Researcher: The target is large ribosomal subunit protein eL21: MVARSKGYRSKTRKLLEKKVREKGAIPKLSLLMHDYSQGEYVVVKINPSIHKGMPHRRYHGKVGLVVGKRGKAYEVKVNIGDKERVLIVRPEHLIPFNGIQKR

The starting binder is this nanobody, with both chains numbered sequentially: QVQLQESGGGLVQPGGSLRLSCAASGFTFRVLQQSWVRQAPGEGREWVSYITSSGDRTYYADSVKGRFTIARDNVKNTLYLLMDSLKSDDTAVYYCARAYLLGDDYTADNVKIVWGQGTQVTVSS

Structure prediction before any mutation:
Amino acid sequence: MVARSKGYRSKTRKLLEKKVREKGAIPKLSLLMHDYSQGEYVVVKINPSIHKGMPHRRYHGKVGLVVGKRGKAYEVKVNIGDKERVLIVRPEHLIPFNGIQKR
Amino acid sequence: QVQLQESGGGLVQPGGSLRLSCAASGFTFRVLQQSWVRQAPGEGREWVSYITSSGDRTYYADSVKGRFTIARDNVKNTLYLLMDSLKSDDTAVYYCARAYLLGDDYTADNVKIVWGQGTQVTVSS
Repeated sequence: MVARSKGYRSKTRKLLEKKVREKGAIPKLSLLMHDYSQGEYVVVKINPSIHKGMPHRRYHGKVGLVVGKRGKAYEVKVNIGDKERVLIVRPEHLIPFNGIQKR
Repeated sequence: QVQLQESGGGLVQPGGSLRLSCAASGFTFRVLQQSWVRQAPGEGREWVSYITSSGDRTYYADSVKGRFTIARDNVKNTLYLLMDSLKSDDTAVYYCARAYLLGDDYTADNVKIVWGQGTQVTVSS
């Protein structure tokens, strides 16, 4: 929930300046950064508090396949209607998909 | 329920070729995509190739580009992986997977992933 602060610090400060003795600088962001592999299926779950790598809202809830990585974001292939699109999505907007039945 | 069965694996020399098949049986659902994934002993899964339901787009992992070809036969309900110029690094169990659409949109509740049991490919001199 720490990402709810309006996002005005998104890239102005050194977010990673934890070398300062900030024990409060718990790496919560790293806990949200899952290391997805190619071939892994994911669900797009948009986190509205995080603007980096945010996909268009039409993709919310859609299943995709990780087909690559670009920087800290993932290349995720999704289908919508008749079309397939490759999204560049940061992991904060993804959750694993592992439904082999109706999940 | 859909079942997938891989076949065509085996022992082959470096530089050799194999053709893997993945036959699907069971209930008919709309196929979203089909893929090959491999796993070497003691390692995580590595995606190999992907084909769309229409067949008009294919993707390959960099490690297999130019050597592997994915294809499908919708009449036989079968997915293929043609592997050429095989290397020892290609040794793995190869799995096929299908994503099926159970409803009108591609949300998690409407998509089902089915995996096959795998077929062993061994490339050794």

Modeller: All structures and outcomes here are computed predictions, untested by experiment.

Researcher: What do the binder replacements R57W in CDR2 and V111I in CDR3 do?

Modeller: Together they are predicted to boost binding, making this mutant the current lead. The starting nanobody has no reliable placement. Now Trp57 lies against the target's Val67, Lys77 and Val86 and hydrogen-bonds to its Glu84, while Ile111 meets target Val63 and Phe97. Added hydrophobic surface plausibly suits both patches, but neither replacement can be credited alone.

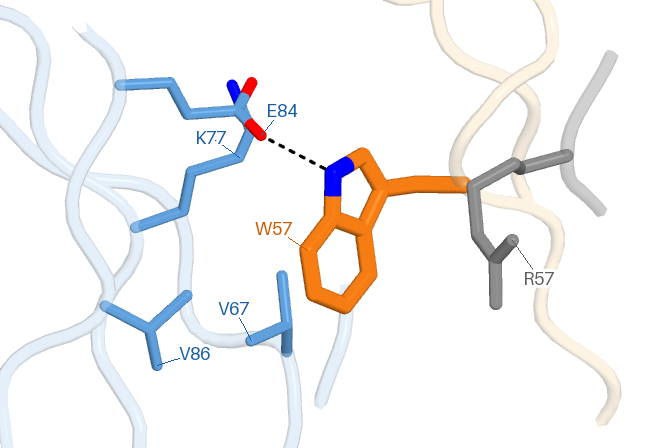
R57W, with the old binder laid onto the new pose, shows the old side chain in gray, the new in orange, and target Val67, Lys77, Glu84 and Val86 in blue. These views use one predicted model apiece and draw its polar contacts as dashes; a bond that most other predictions lack is treated as absent in the text.

Researcher: What about S53D in CDR2 with A108P in CDR3?

Modeller: This pair is predicted to boost binding, and both join the current lead. Neither serine nor aspartate at 53 keeps a steady target contact. Ala108 touches target Phe97, whereas Pro108 also reaches Val43 and Val63. The ring may fill that hydrophobic patch better, though its effect is not isolated.

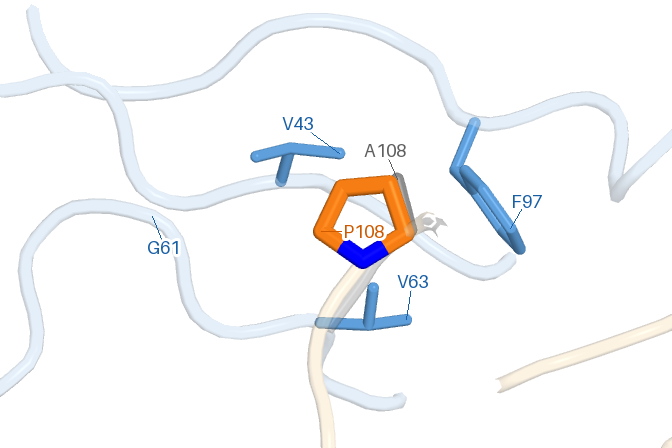
A108P is shown with target Val43, Gly61, Val63 and Phe97.

Researcher: And Y50T in CDR2?

Modeller: It is predicted to diminish binding sharply, so Tyr50 stays. The tyrosine rests against target Gln38 and Gly39, while the mutant cannot be placed with confidence. Threonine may be too short to cover that surface.

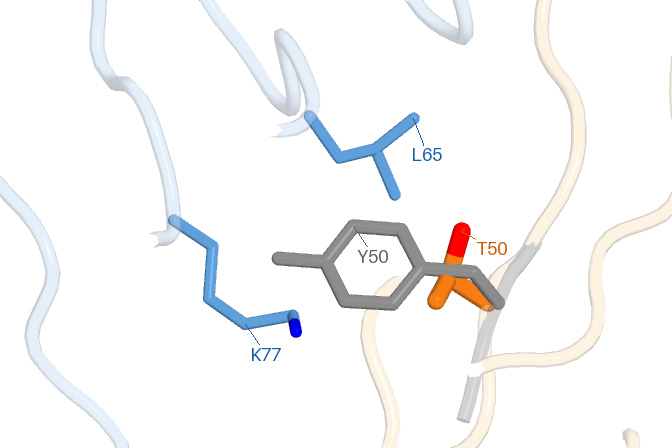
Y50T appears with target Lys77 and Leu65, the old binder laid onto the new pose.

Researcher: How does W57R fare with Y106E in CDR3?

Modeller: The combination is predicted to diminish binding and is dropped. Arg57 still touches target Lys77 and forms a salt bridge with Glu84, but loses Val67 and Val86. Glu106 keeps the backbone hydrogen bond to target Val63 and the contact with Asn79, to which it adds a hydrogen bond. The polar gains may not repay the lost hydrophobic packing.

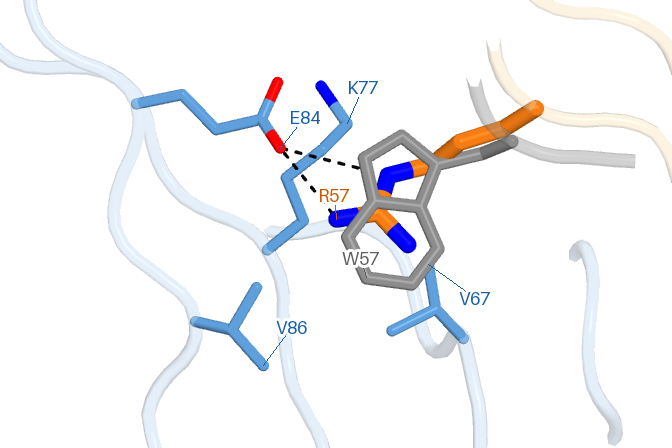
W57R is shown with target Val67, Lys77, Glu84 and Val86.

Researcher: What happens with P108G?

Modeller: Glycine is predicted to diminish binding greatly, so Pro108 remains. Proline nestles against target Val43, Val63 and Phe97, and without it no dependable pose emerges. Glycine offers no side chain to that patch and probably loosens the loop too.

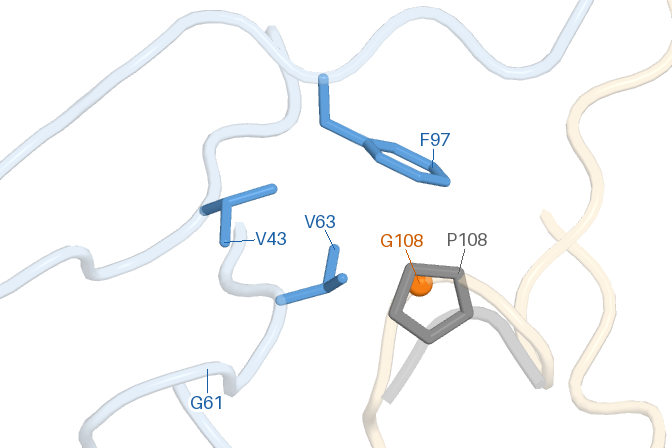
P108G is drawn with target Val43, Gly61, Val63 and Phe97.

Researcher: And Q33S in CDR1?

Modeller: That replacement is predicted to boost binding and enters the current lead. Gln33 hydrogen-bonds to the backbone of target Gly39 and touches Tyr41 and Leu65. Ser33 trades these for a hydrogen bond to Tyr41, and binder Trp57 regains its hydrogen bond to target Glu84. A small polar side chain may let the surfaces settle together better.

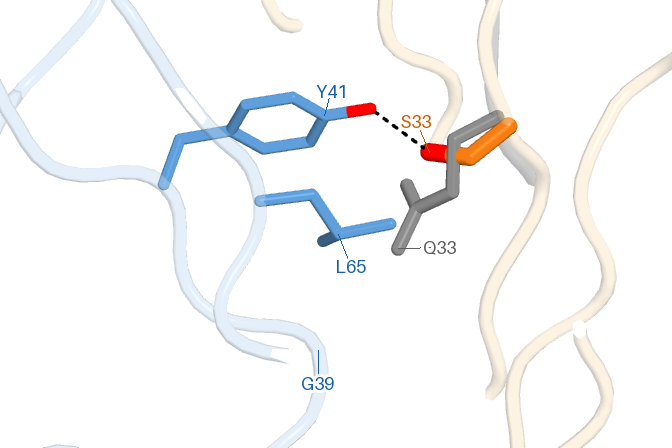
Q33S appears with target Gly39, Tyr41 and Leu65.

Researcher: What does W57R do alongside T107G in CDR3?

Modeller: They are predicted to diminish binding, and neither is kept. Arg57 makes a salt bridge with target Glu84 but gives up tryptophan's packing against Val67, Lys77 and Val86. Binder position 107 only grazes the target either way, though neighbouring Pro108 loses target Val43. Both lost packing and a more flexible loop could contribute.

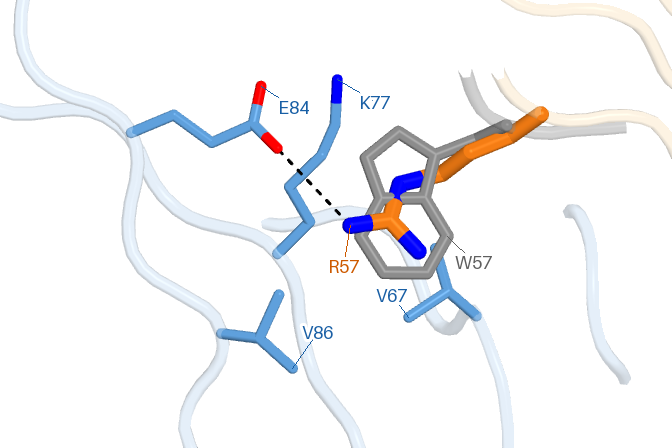
W57R is drawn with target Val67, Lys77, Glu84 and Val86.

Researcher: And W57R with Y106E, now that the binder carries Ser33?

Modeller: Here the pair is predicted to diminish binding strongly, so the current lead stands. Arg57 again exchanges target Val67 and Val86 for the Glu84 salt bridge, and Glu106 again adds a hydrogen bond to target Asn79. Binder Asp56 also comes close to Glu84, and repulsion between them may deepen the loss.

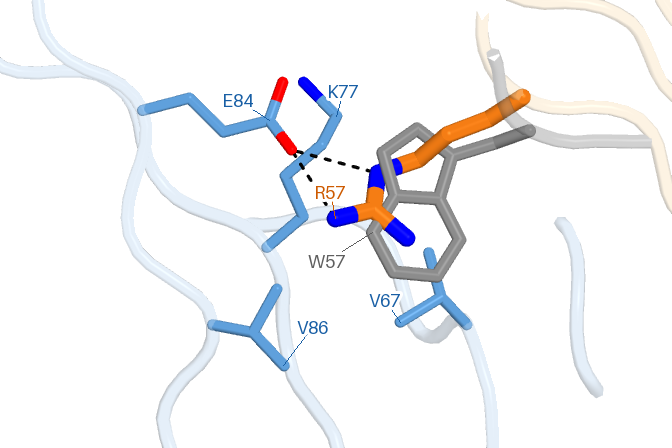
W57R appears with target Val67, Lys77, Glu84 and Val86.

Researcher: What about Y59S in CDR2 with I111V?

Modeller: This mutant is predicted to diminish binding markedly and is set aside. Ser59 hydrogen-bonds to target Gln38 where tyrosine packed against it, and Val111 retains target Val63 and Phe97. The pose shifts, however, and the binder's framework Trp47 loses target Ser37, Glu40 and its hydrogen bond to Gly39. The larger side chains may help hold the orientation.

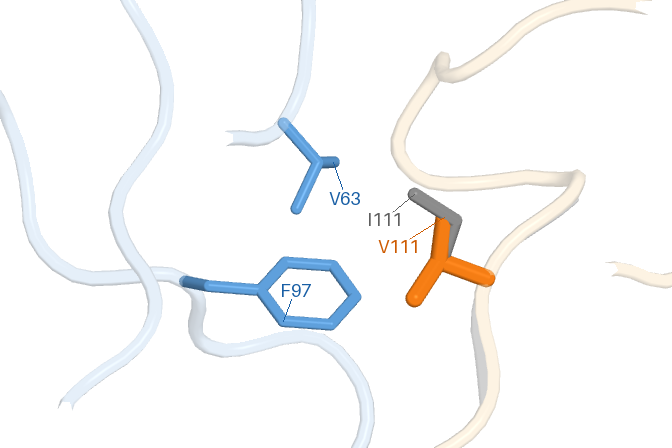
I111V is shown with target Val63 and Phe97, the old binder laid onto the new pose.

Researcher: How do A99V and Y106D in CDR3 fare?

Modeller: They are predicted to diminish binding severely, and the current lead is unchanged. There, Ala99 touches target Tyr41 and Tyr106 engages target Val63 and Asn79, but the mutant has no trustworthy pose. Crowding at 99 or exchanging a ring for a charge at 106 could be responsible.

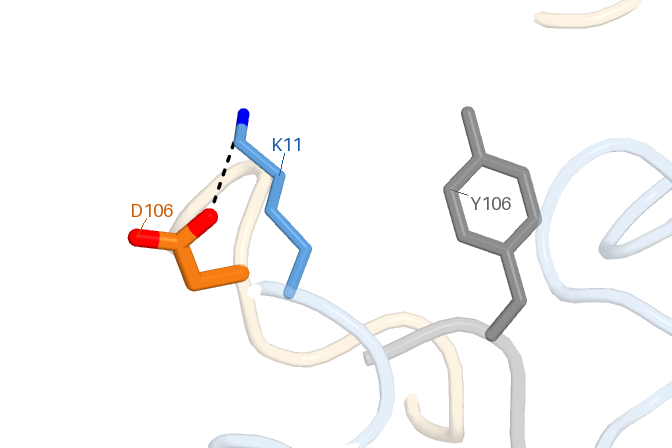
Y106D appears with target Lys11, the old binder overlaid on the new pose.

Researcher: And Y106T alone?

Modeller: It is predicted to diminish binding, so Tyr106 stays. Threonine preserves the backbone bond to target Val63 and the Asn79 contact, and adds a hydrogen bond to Asn79's backbone. These local contacts do not explain the result. Elsewhere, binder Trp47 loses target Ser37 and binder Trp57 loses its bond to target Glu84, which may matter more.

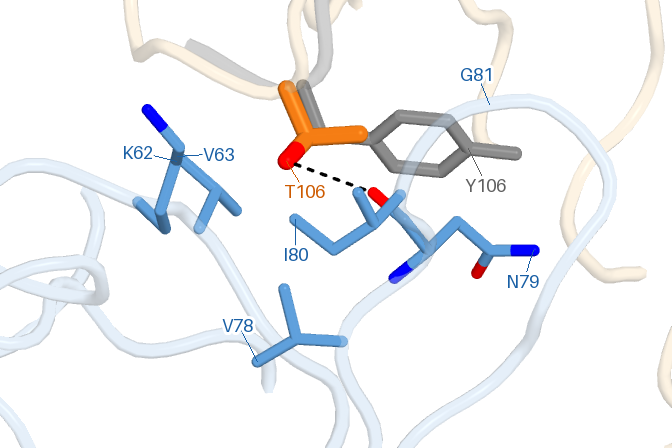
Y106T is drawn with target residues including Lys62, Val63 and Asn79.

Researcher: What comes of S33G with I111F?

Modeller: The pair is predicted to diminish binding greatly and is discarded. Gly33 loses the hydrogen bond to target Tyr41, while Phe111 reaches Tyr41 as well as Val63 and Phe97. The pose moves, costing binder Trp47 contacts with target Ser37, Gly39 and Glu40. Either the missing hydroxyl or the bulkier ring might drive that movement.

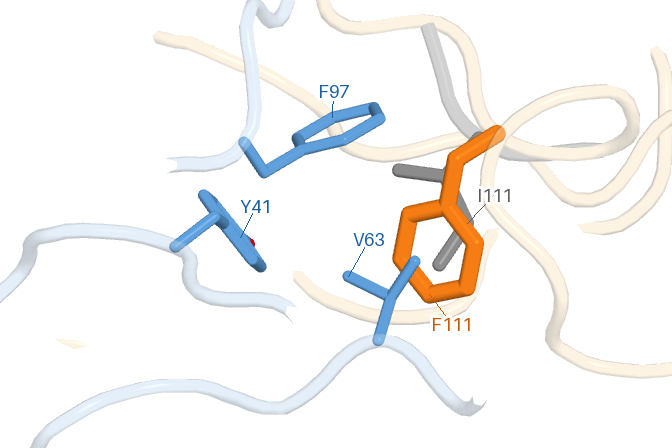
I111F is shown with target Tyr41, Val63 and Phe97.

Researcher: What about A99Y?

Modeller: Tyrosine is predicted to diminish binding sharply, so Ala99 remains. It keeps target Tyr41 and adds Phe97, but binder Ile113 loses those same residues. The large ring appears to displace a neighbour that already serves this patch.

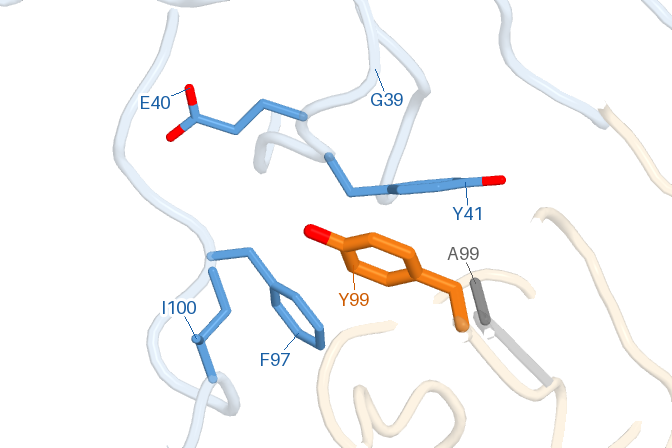
A99Y appears with target Gly39, Glu40, Tyr41, Phe97 and Ile100.

Researcher: And W57Y with K112Y in CDR3?

Modeller: Together they are predicted to diminish binding strongly, and neither carries forward. In the current lead, Trp57 spans target Val67, Lys77, Glu84 and Val86, while Lys112 merely brushes target Ile100. The mutant cannot be positioned reliably. Tyrosine may cover too little of tryptophan's patch, but K112Y could also be at fault.

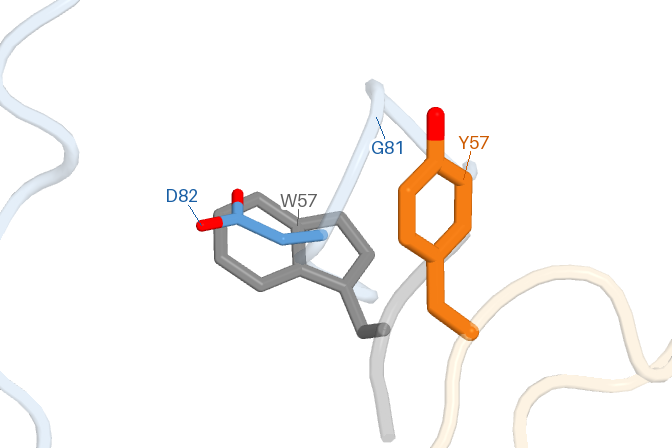
W57Y is drawn with target Gly81 and Asp82, the old binder laid onto the new pose.

Researcher: What do S33Y and Y50Q do?

Modeller: They are predicted to diminish binding severely, leaving the current lead in place. Ser33's bond to target Tyr41 and Tyr50's packing against target Gln38, Gly39 and Leu65 give way to an uncertain pose. Bulk at 33 and loss of the ring at 50 are both plausible causes.

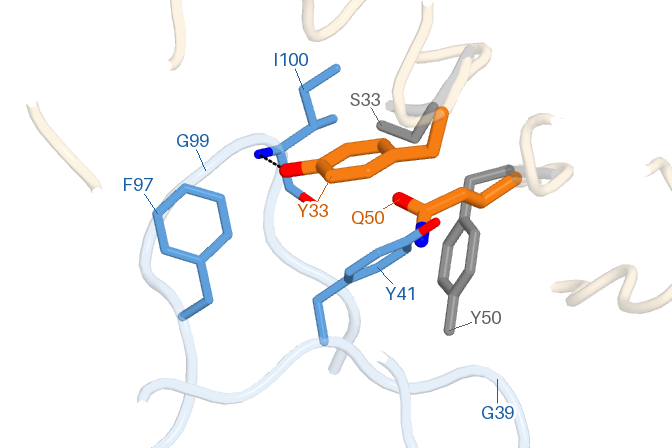
Y50Q and S33Y appear with target Gly39, Tyr41, Phe97, Gly99 and Ile100, the old binder overlaid on the new pose.

Researcher: How about Y50N with Y59T?

Modeller: This mutant is predicted to diminish binding and is not kept. Asn50 retains target Gly39 and Leu65 but loses Gln38, while Thr59 keeps Gln38 and adds Val67. Binder Trp57 loses target Lys77, Glu84 and Val86, suggesting that one or both tyrosines help seat it.

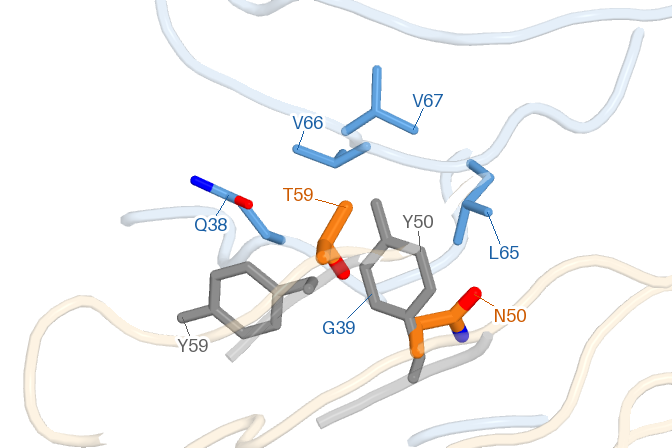
Y50N and Y59T are shown with target Gln38, Gly39, Leu65, Val66 and Val67.

Researcher: Which design is best overall?

Modeller: The one carrying Q33S, S53D, R57W, A108P and V111I. Together these are predicted to boost binding greatly over the start, with moderate confidence in the interface.

Its sequence is: QVQLQESGGGLVQPGGSLRLSCAASGFTFRVLSQSWVRQAPGEGREWVSYITDSGDWTYYADSVKGRFTIARDNVKNTLYLLMDSLKSDDTAVYYCARAYLLGDDYTPDNIKIVWGQGTQVTVSS

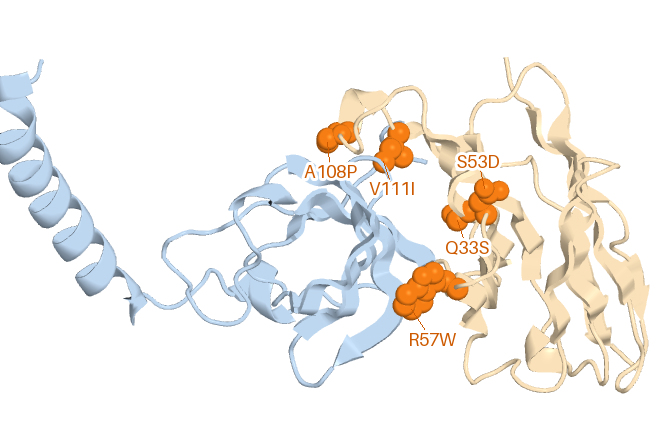
The whole final complex shows the target in pale blue, the binder in pale orange, and side chains that differ from the start as orange spheres.

Researcher: What does this target want from a binder?

Modeller: The predictions favor well-fitted hydrophobic cover for its strands and the Phe97 loop. In CDR2, that means Trp57 over target Val67, Lys77 and Val86, with a hydrogen bond to Glu84. In CDR3, it means Pro108, Ile111 and Ile113 across target Tyr41, Val43, Val63 and Phe97. The binder's aromatic Trp47, Tyr50 and Tyr59 line the target from Ser37 to Glu40. Binder Tyr106 pairs backbones with target Val63, and binder Asp105 forms a salt bridge with target Lys62.

Beside target Tyr41, the predictions favor small binder residues, Ser33 and Ala99. They disfavor threonine at binder positions 50 and 106, glycine at 108 and tyrosine at 99. Every mutant that gives up Trp57 also fares worse, though always with another replacement present. An added contact or salt bridge seems a poor trade when it disturbs existing packing.